The binder covered a patch of the target where a helix rich in methionine and isoleucine ran into a loop bearing a lysine and a tyrosine, with the amino terminus nearby. The target was a PTS EIIA type-4 domain-containing protein from Bacillota, and the binder was an antibody Fv. All structures and outcomes described here were predicted computationally, and none was measured.

Target: MRKFLLASHGRFAEGIYDSLCMIMGKQYNVSTICAYVDPTVDLKQQIKAALEHYEENEEVIIITDIFGGSINNEFMNISKQCHIHLISGLNLPLLIELISTQTSENSTEQWLEQTISLSKDAIQYCNNKMNILETSGDDF

Starting design: VH: QITLKESGPTLVKPTQTLTLTCTVSGFDVDYVAFHWIRQPPGKALEWLGVINIFGFKFYNAAFMSRLTITKDNSKNQVVLTMNNMDPVDTATYYCARTDPEHLDFEYWGQGTLVTVSS VL: DIQMTQSPSSLSASVGDRVTITCKASQDILEGVAWYQQKPGKAPKLLIYDADNLATGVPDRFSGSGYGTDFTFTISSLQPEDIATYFCQQGVIYPFTFGQGTKLEIK

Structure prediction before any mutation:
């Protein structure tokens, strides 16, 4: 079973996990890191504690909020030494697609690249879609 | 207080479409996810699908081509439609809801037996 | 789909006995198993969720344990009202799947 770790500045990771569960039910293989919520907690220690829950033979997909932010950079450094898969740009369409296709027989790299590509199309300027529908002239 | 009750035909002929209605009371249909689950006589329960609080639907692939789940908020009802019924579809059909805290089937309807035969 | 295999398929025991039923998942489901009691002509009743948590209003003679693929359900002291079929369910990945059941009878 693949494992997922969502990591964010503030409580975004908890919030998007809540939304995921409302849509798809409880996700037992998804964990969260909400960084900078408690100023007494060191980020590196928080990440280390979260990763200690995984076995060496487990495949872990890590999804951070912002590419190049402090959390993302810490995981990029860790990925040099561990078998982890790192994605940035955490959003709900991406997360839903990953969870719904997590049993894919494709290699993890192929699965992740395909899923990321599909999820980008979920970000739309919806007013343009209304204009397209009006000009198409479809009959009802 | 919280009740779910399945209603619909008890006898359906092969190839016909089954429509079952789950009427709920004691809560608003918009605040929980609803599942349909069936049990063939003497056999294990089979999960059919779910409609969540936002109207997203997830179906068991084995039934996906002939299965539809919808909600009617004005009547506080959840509806199962299953096309092209076959004698192997003879079962007791349950509606059930998950609780946001438990996310397991804590509340079930009493079930309705649907027999598919000529 | 995740297969849930129960053992035994039927069981006969005396009042006061300790009863144990096992459930094996075809793949790792962490703690994501629930246990149900079903009496003839009735809907299932949730007893245990997330492998080892007792559902509200369920007597404490019922318990569960396990993680990963191997799960155990226990009745510590069998009572006459416990005559039923018991089954496990995984709630981790759609489609949710159920064990074939264990029919429990009193000697």
């Amino acid at each position: 079973m693949r494992k997922f770790l969502l990591a964010s500045h503030g409580r975004f990771a908890e919030g998007i996990y809540d939304s995921l569960c409302m849509i798809m039910g409880k996700q037992y293989n998804v964990s969260t890191i909400c960084a900078y919520v408690d100023p007494t907690v060191d980020l590196k220690q928080q990440i280390k504690a979260a990763l200690e829950h995984y076995e060496e033979n487990e495949e872990v997909i890590i999804i951070t909020d912002i590419f190049g932010g402090s959390i993302n950079n810490e995981f990029m450094n860790i990925s040099k030494q561990c078998h982890i898969h790192l994605i940035s740009g955490l959003n709900l369409p991406l997360l839903i697609e990953l969870i719904s296709t997590q049993t894919s027989e494709n290699s993890t790299e192929q699965w992740l690249e395909q899923t990321i590509s599909l999820s980008k199309d979920a970000i739309q300027y919806c007013n343009n879609k209304m204009n397209i529908l009006e000009t198409s002239g479809d009959d009802f | 207080q919280i009740t779910l009750k399945e209603s619909g035909p008890t006898l359906v002929k092969p190839t016909q479409t089954l429509t079952l209605t789950c009427t709920v009371s004691g809560f608003d249909v918009d605040y929980v996810a609803f599942h349909w689950i069936r049990q063939p006589p003497g056999k294990a329960l089979e999960w059919l699908g779910v409609i969540n609080i936002f109207g997203f639907k997830f179906y068991n692939a084995a039934f996906m081509s002939r299965l539809t789940i919808t909600k009617d908020n004005s009547k506080n009802q959840v509806v199962l439609t299953m096309n092209n019924m076959d004698p192997v579809d003879t079962a007791t059909y349950y509606c059930a809801r998950t609780d946001p805290e438990h996310l397991d089937f804590e509340y079930w309807g009493q079930g309705t037996l649907v027999t598919v035969s000529s | 789909d995740i297969q849930m295999t129960q053992s035994p398929s039927s069981l006969s025991a005396s009042v006061g006995d300790r009863v144990t039923i096992t459930c094996k998942a075809s793949q790792d489901i962490l703690e994501g198993v629930a246990w149900y009691q079903q009496k003839p002509g009735k809907a299932p009743k949730l007893l245990i969720y997330d492998a080892d948590n007792l559902a509200t209003g369920v007597p404490d003679r019922f318990s569960g344990s396990g993680y990963g693929t191997d799960f155990t359900f226990t009745i510590s002291s069998l009572q006459p009202e416990d005559i039923a079929t018991y089954f496990c369910q995984q709630g981790v990945i759609y489609p949710f799947t159920f064990g074939q059941g264990t029919k429990l009878e009193i000697k």

Numbering runs sequentially along each chain, not by an antibody scheme. At the start, the heavy chain's CDR-H2 lay over target Met22, Ile23 and Met24, while CDR-H3 met Gly25 and Lys26. The light chain's loops gathered around target Tyr28. Each candidate was built from, and compared with, the best design so far, called the parent.

Heavy L103Q, in CDR-H3, was predicted to improve binding. Leucine had rested against target Gly25 and Lys26. Glutamine kept those contacts, reached Tyr28 and hydrogen-bonded to the backbone of Met24 and Lys26, while light Asp28 gained a salt bridge to target Lys3. An amide can pair with exposed backbone as leucine cannot, which probably explained the gain. This candidate became the parent.

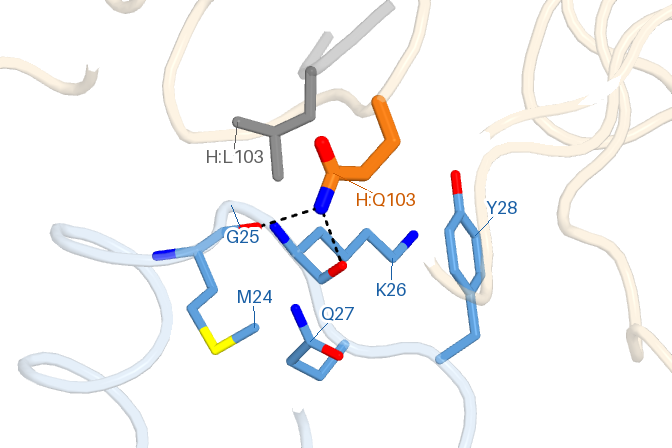
Heavy L103Q beside target Met24 through Tyr28, with the old binder laid onto the new pose, the old side chain gray, the new one orange and target residues blue. In every panel, a dashed line is a polar contact in that particular model; the discussion ignores those that don't recur across predictions.

Heavy N52I/E101Y ranked about level with the parent and was set aside. In CDR-H2, Ile52 gave up asparagine's hydrogen bond to the backbone of target Ile23 and leaned on Met24 instead. In CDR-H3, Glu101 had only grazed target Lys26, whereas tyrosine hydrogen-bonded to Asp18 and lay against Cys21 and Met22. Gains and losses may have cancelled, though neighbouring contacts also shifted.

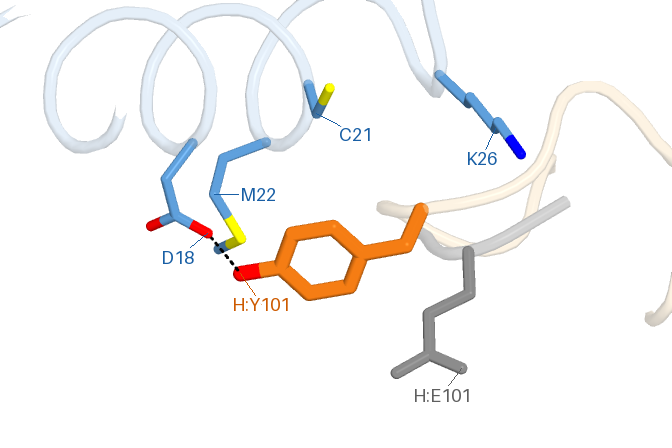
Heavy E101Y with target Asp18, Cys21, Met22 and Lys26.

Light Y94F, in CDR-L3, left the modelled interaction essentially unchanged, and the parent stayed. Tyrosine had touched target Met24 and hydrogen-bonded to its backbone. Phenylalanine, lacking the hydroxyl, scarcely reached that residue, so the bond apparently contributed little.

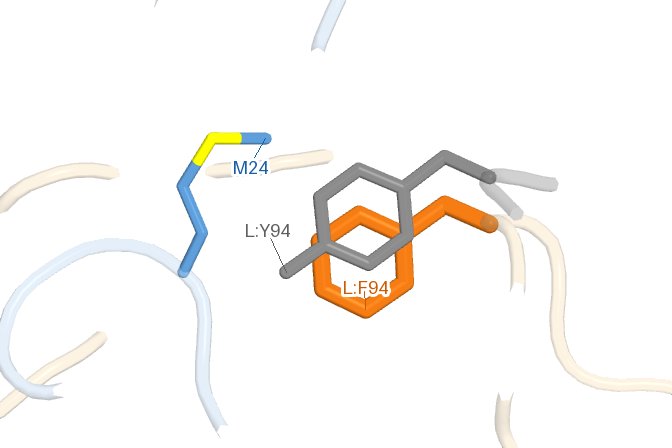
Light Y94F next to target Met24.

With light V92D, also in CDR-L3, the candidate ranked far lower and was dropped. Valine had sat against target Tyr28, and the altered binder could not be placed reliably. There were thus no new contacts to interpret, but burying a carboxylate beside an aromatic ring would plausibly cost hydration without supplying a charged partner.

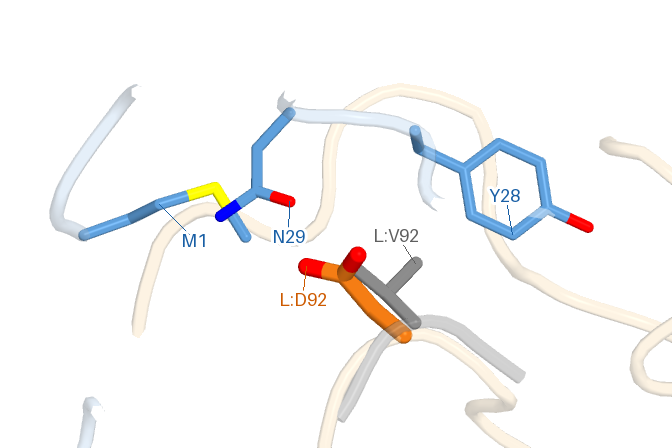
Light V92D with target Met1, Tyr28 and Asn29.

Light E31Y/G32I, in CDR-L1, was predicted to impair binding severely and was not kept. Glu31 had lain against target Tyr28, which Gly32 just brushed. No dependable arrangement emerged for the new complex. The larger side chains may have crowded Tyr28, or the binder's loop may have needed glycine's flexibility, but neither change was tested alone.

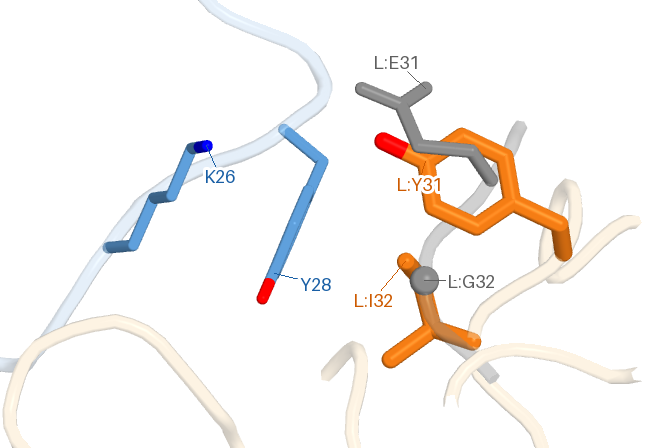
Light E31Y/G32I near target Lys26 and Tyr28.

The modelled interaction became much weaker with light D28L/D50F, which was discarded. In CDR-L1, Asp28 had formed a salt bridge with target Lys3, despite sitting near the like-charged Glu58. In CDR-L2, Asp50 had paired with target Lys26 and hydrogen-bonded to Tyr28. The new binding geometry was uncertain, but neither hydrophobic replacement could supply those polar interactions, a likely reason for the fall.

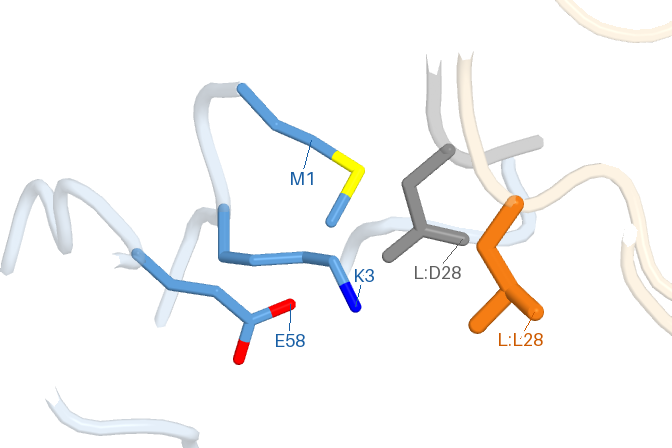
Light D28L with target Met1, Lys3 and Glu58.

Heavy Q103L with light D28Y ranked far below the parent, which was retained. The pair removed both the amide that bonded to the backbone of target Met24 and Lys26 and the charge that paired with Lys3, and no trustworthy pose resulted. Leucine had already ranked below glutamine here, so it probably bore some of the blame, while tyrosine's share remained unknown.

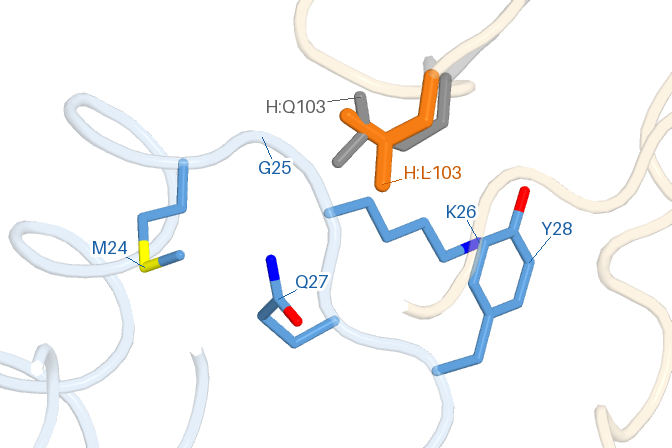
Heavy Q103L alongside target Met24 through Tyr28.

Heavy F56S, in CDR-H2, made little difference to predicted binding and was not carried forward. Phenylalanine had rested on target Ile23, while serine found no lasting contact. Elsewhere, heavy Phe54 lost target Met22, heavy Phe58 reached target Ser100, and light Glu31 paired with target Lys26. The ring seemed dispensable, perhaps because the other contacts adjusted.

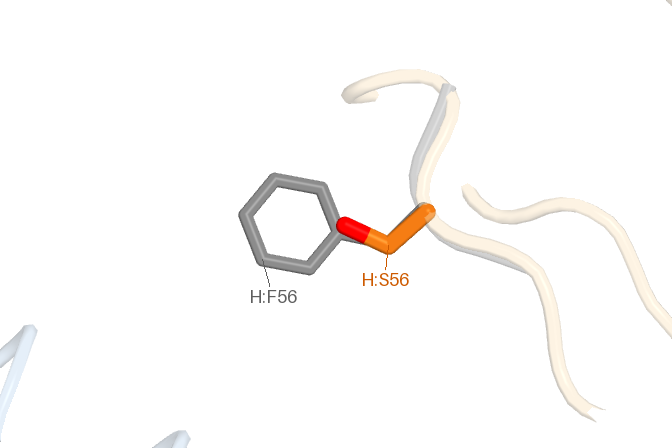
Heavy F56S, with the old binder laid onto the new pose and no target residue near enough to draw.

Light E31I/I93L ranked much the same, leaving the parent in place. Ile31 lay against target Tyr28 as glutamate had, suggesting that this contact did not require a charge. In CDR-L3, Leu93 kept isoleucine's contacts with target Gln102 and Thr103 but lost Met1.

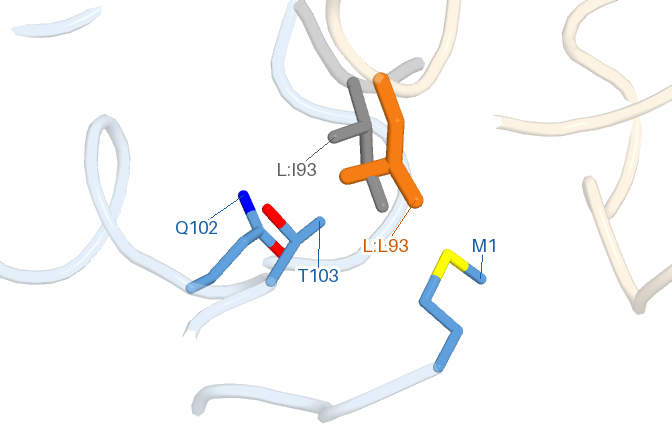
Light I93L with target Met1, Gln102 and Thr103.

Heavy E101K/Q103N strengthened the modelled interaction and became the parent. Where glutamate had hardly met target Lys26, Lys101 formed a salt bridge with Asp18, settled against Cys21 and Met22, and made a backbone-to-backbone hydrogen bond with Cys21. The shorter Asn103 kept contact with target Gly25 and the bond to the Lys26 backbone, but let go of Met24 and Tyr28. Lysine's long hydrocarbon stem and positive tip seemed well suited to a greasy helix carrying an acid, although the gain belonged to the pair of changes.

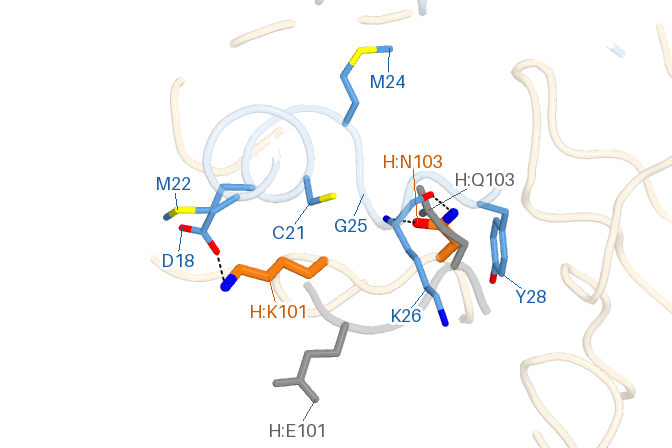
Heavy E101K/Q103N with target Asp18, Cys21, Met22, Met24, Gly25, Lys26 and Tyr28.

Heavy N52F with light E31M ranked lower and was rejected. Phe52 touched target Ile23 and Met24 but lacked asparagine's bond to the Ile23 backbone, while Met31 preserved the contact with target Tyr28. Heavy Lys101 and Asn103 also lost their contacts with target Met22 and Gly25, respectively. Because the earlier Ile52 candidate had lost the same bond without falling, the ring's bulk may have mattered, though the accompanying changes clouded that comparison.

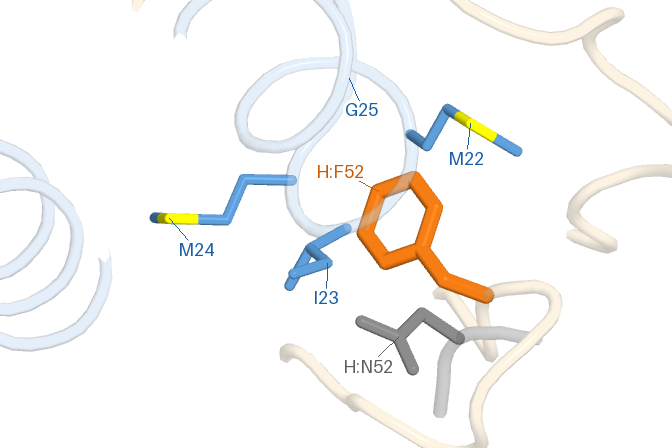
Heavy N52F beside target Met22 through Gly25.

Light D50Q was predicted to impair binding, so aspartate stayed. Glutamine still lay against target Lys26 and Tyr28, but the salt bridge to the former and the hydrogen bond to the latter were gone. This single change suggested that the site favored a carboxylate over a neutral polar group.

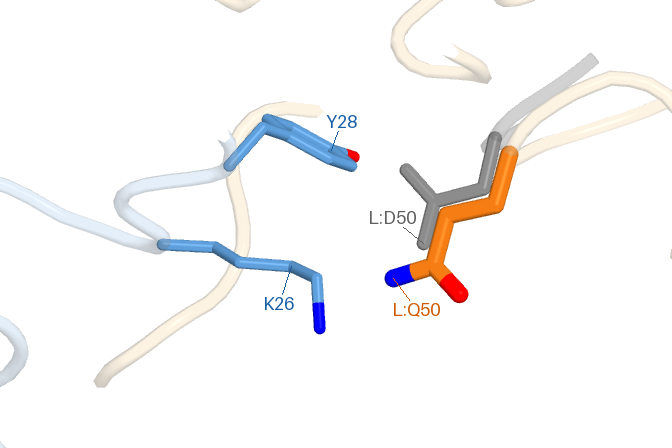
Light D50Q with target Lys26 and Tyr28.

After heavy N103Y, the modelled interaction was far weaker, and the change was abandoned. Tyrosine touched target Cys21 as well as Gly25 and Lys26, but lacked asparagine's bond to the Lys26 backbone. Nearby, heavy Lys101 lost its salt bridge to target Asp18 and its contact with Cys21. The large ring probably intruded on the space that lysine had used.

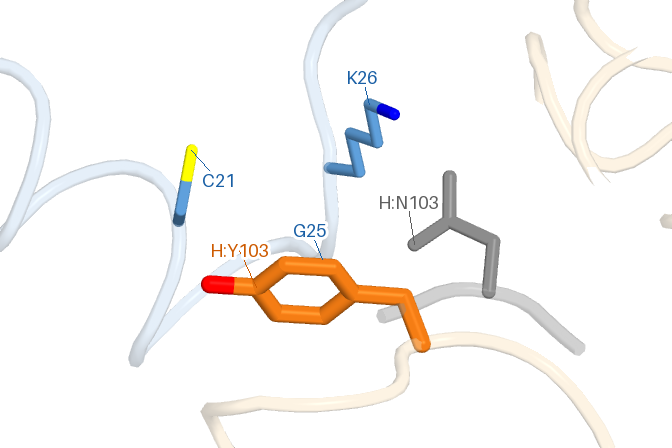
Heavy N103Y near target Cys21, Gly25 and Lys26, with the old binder laid onto the new pose.

Heavy F54L/T98P ranked higher and became the parent. In CDR-H2, Leu54 kept phenylalanine's contact with target Ile23 but not Met22. Position 98, in CDR-H3, had no consistent target contact before or after. Among other shifts, heavy Ile53 reached target Ile23 as heavy Phe56 left it, and the heavy Lys101 backbone gained a hydrogen bond to that of target Lys26. Proline may have steadied the loop, but the contacts did not clearly explain the gain or assign it to either change.

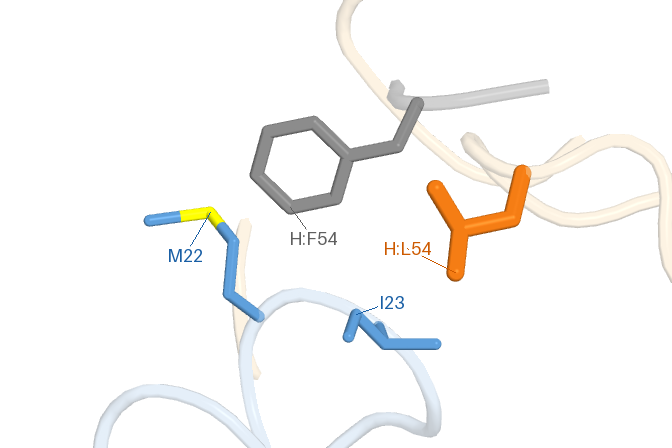
Heavy F54L with target Met22 and Ile23.

Heavy D30A with light L30I left the ranking about where it was and was not adopted. In CDR-H1, neither aspartate nor alanine engaged the target steadily. In CDR-L1, isoleucine met target Met1, Lys3, Tyr28 and Asn29 just as leucine had, consistent with their similar size and chemistry.

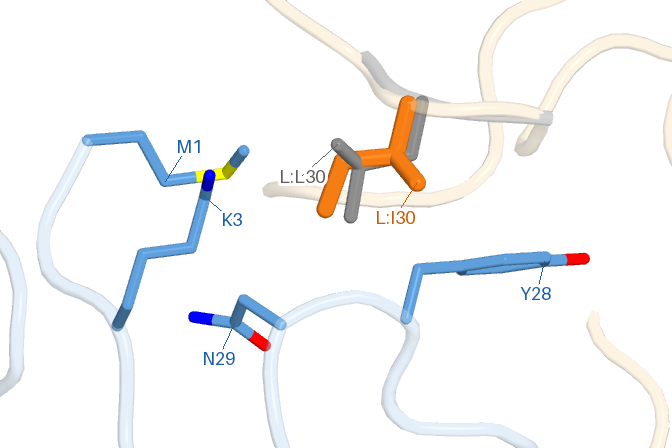
Light L30I with target Met1, Lys3, Tyr28 and Asn29.

The best design overall carried heavy F54L/T98P/E101K/L103N and the original light chain. It ranked far above the start, and its interface was predicted with confidence.

Final design: VH: QITLKESGPTLVKPTQTLTLTCTVSGFDVDYVAFHWIRQPPGKALEWLGVINILGFKFYNAAFMSRLTITKDNSKNQVVLTMNNMDPVDTATYYCARPDPKHNDFEYWGQGTLVTVSS VL: DIQMTQSPSSLSASVGDRVTITCKASQDILEGVAWYQQKPGKAPKLLIYDADNLATGVPDRFSGSGYGTDFTFTISSLQPEDIATYFCQQGVIYPFTFGQGTKLEIK

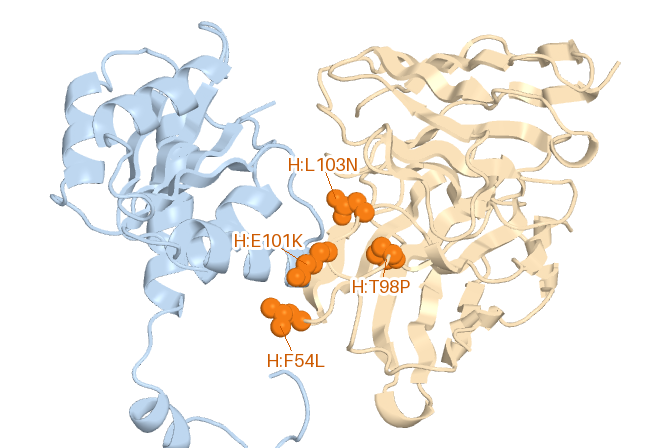
The final complex, with the target pale blue, the binder pale orange and side chains that differ from the start as orange spheres.

Against this target, the predictions favored hydrophobic cover joined to a few well-placed polar groups. On the heavy chain, that meant lysine at 101 facing target Asp18, together with an amide at 103 bonding to the backbone of target Lys26. Heavy Asn52 bonded to the backbone of target Ile23, while nonpolar residues at heavy 53, 54 and 58 covered target Met22 through Met24, with Leu54 favored in company with Pro98. On the light chain, the predictions favored aspartate at 50 for target Lys26 and Tyr28, and aliphatic side chains at 30 and 92 around target Tyr28 and Met1.

Heavy 56 and light 94 tolerated the changes tried. The predictions argued against leucine or a bulky ring at heavy 103, an acid at light 92 and loss of the charge at light 50. Less certainly, because these came in pairs, they also disfavored enlarging light 31 and 32 together, placing a ring at heavy 52, or replacing light Asp28 with leucine or tyrosine.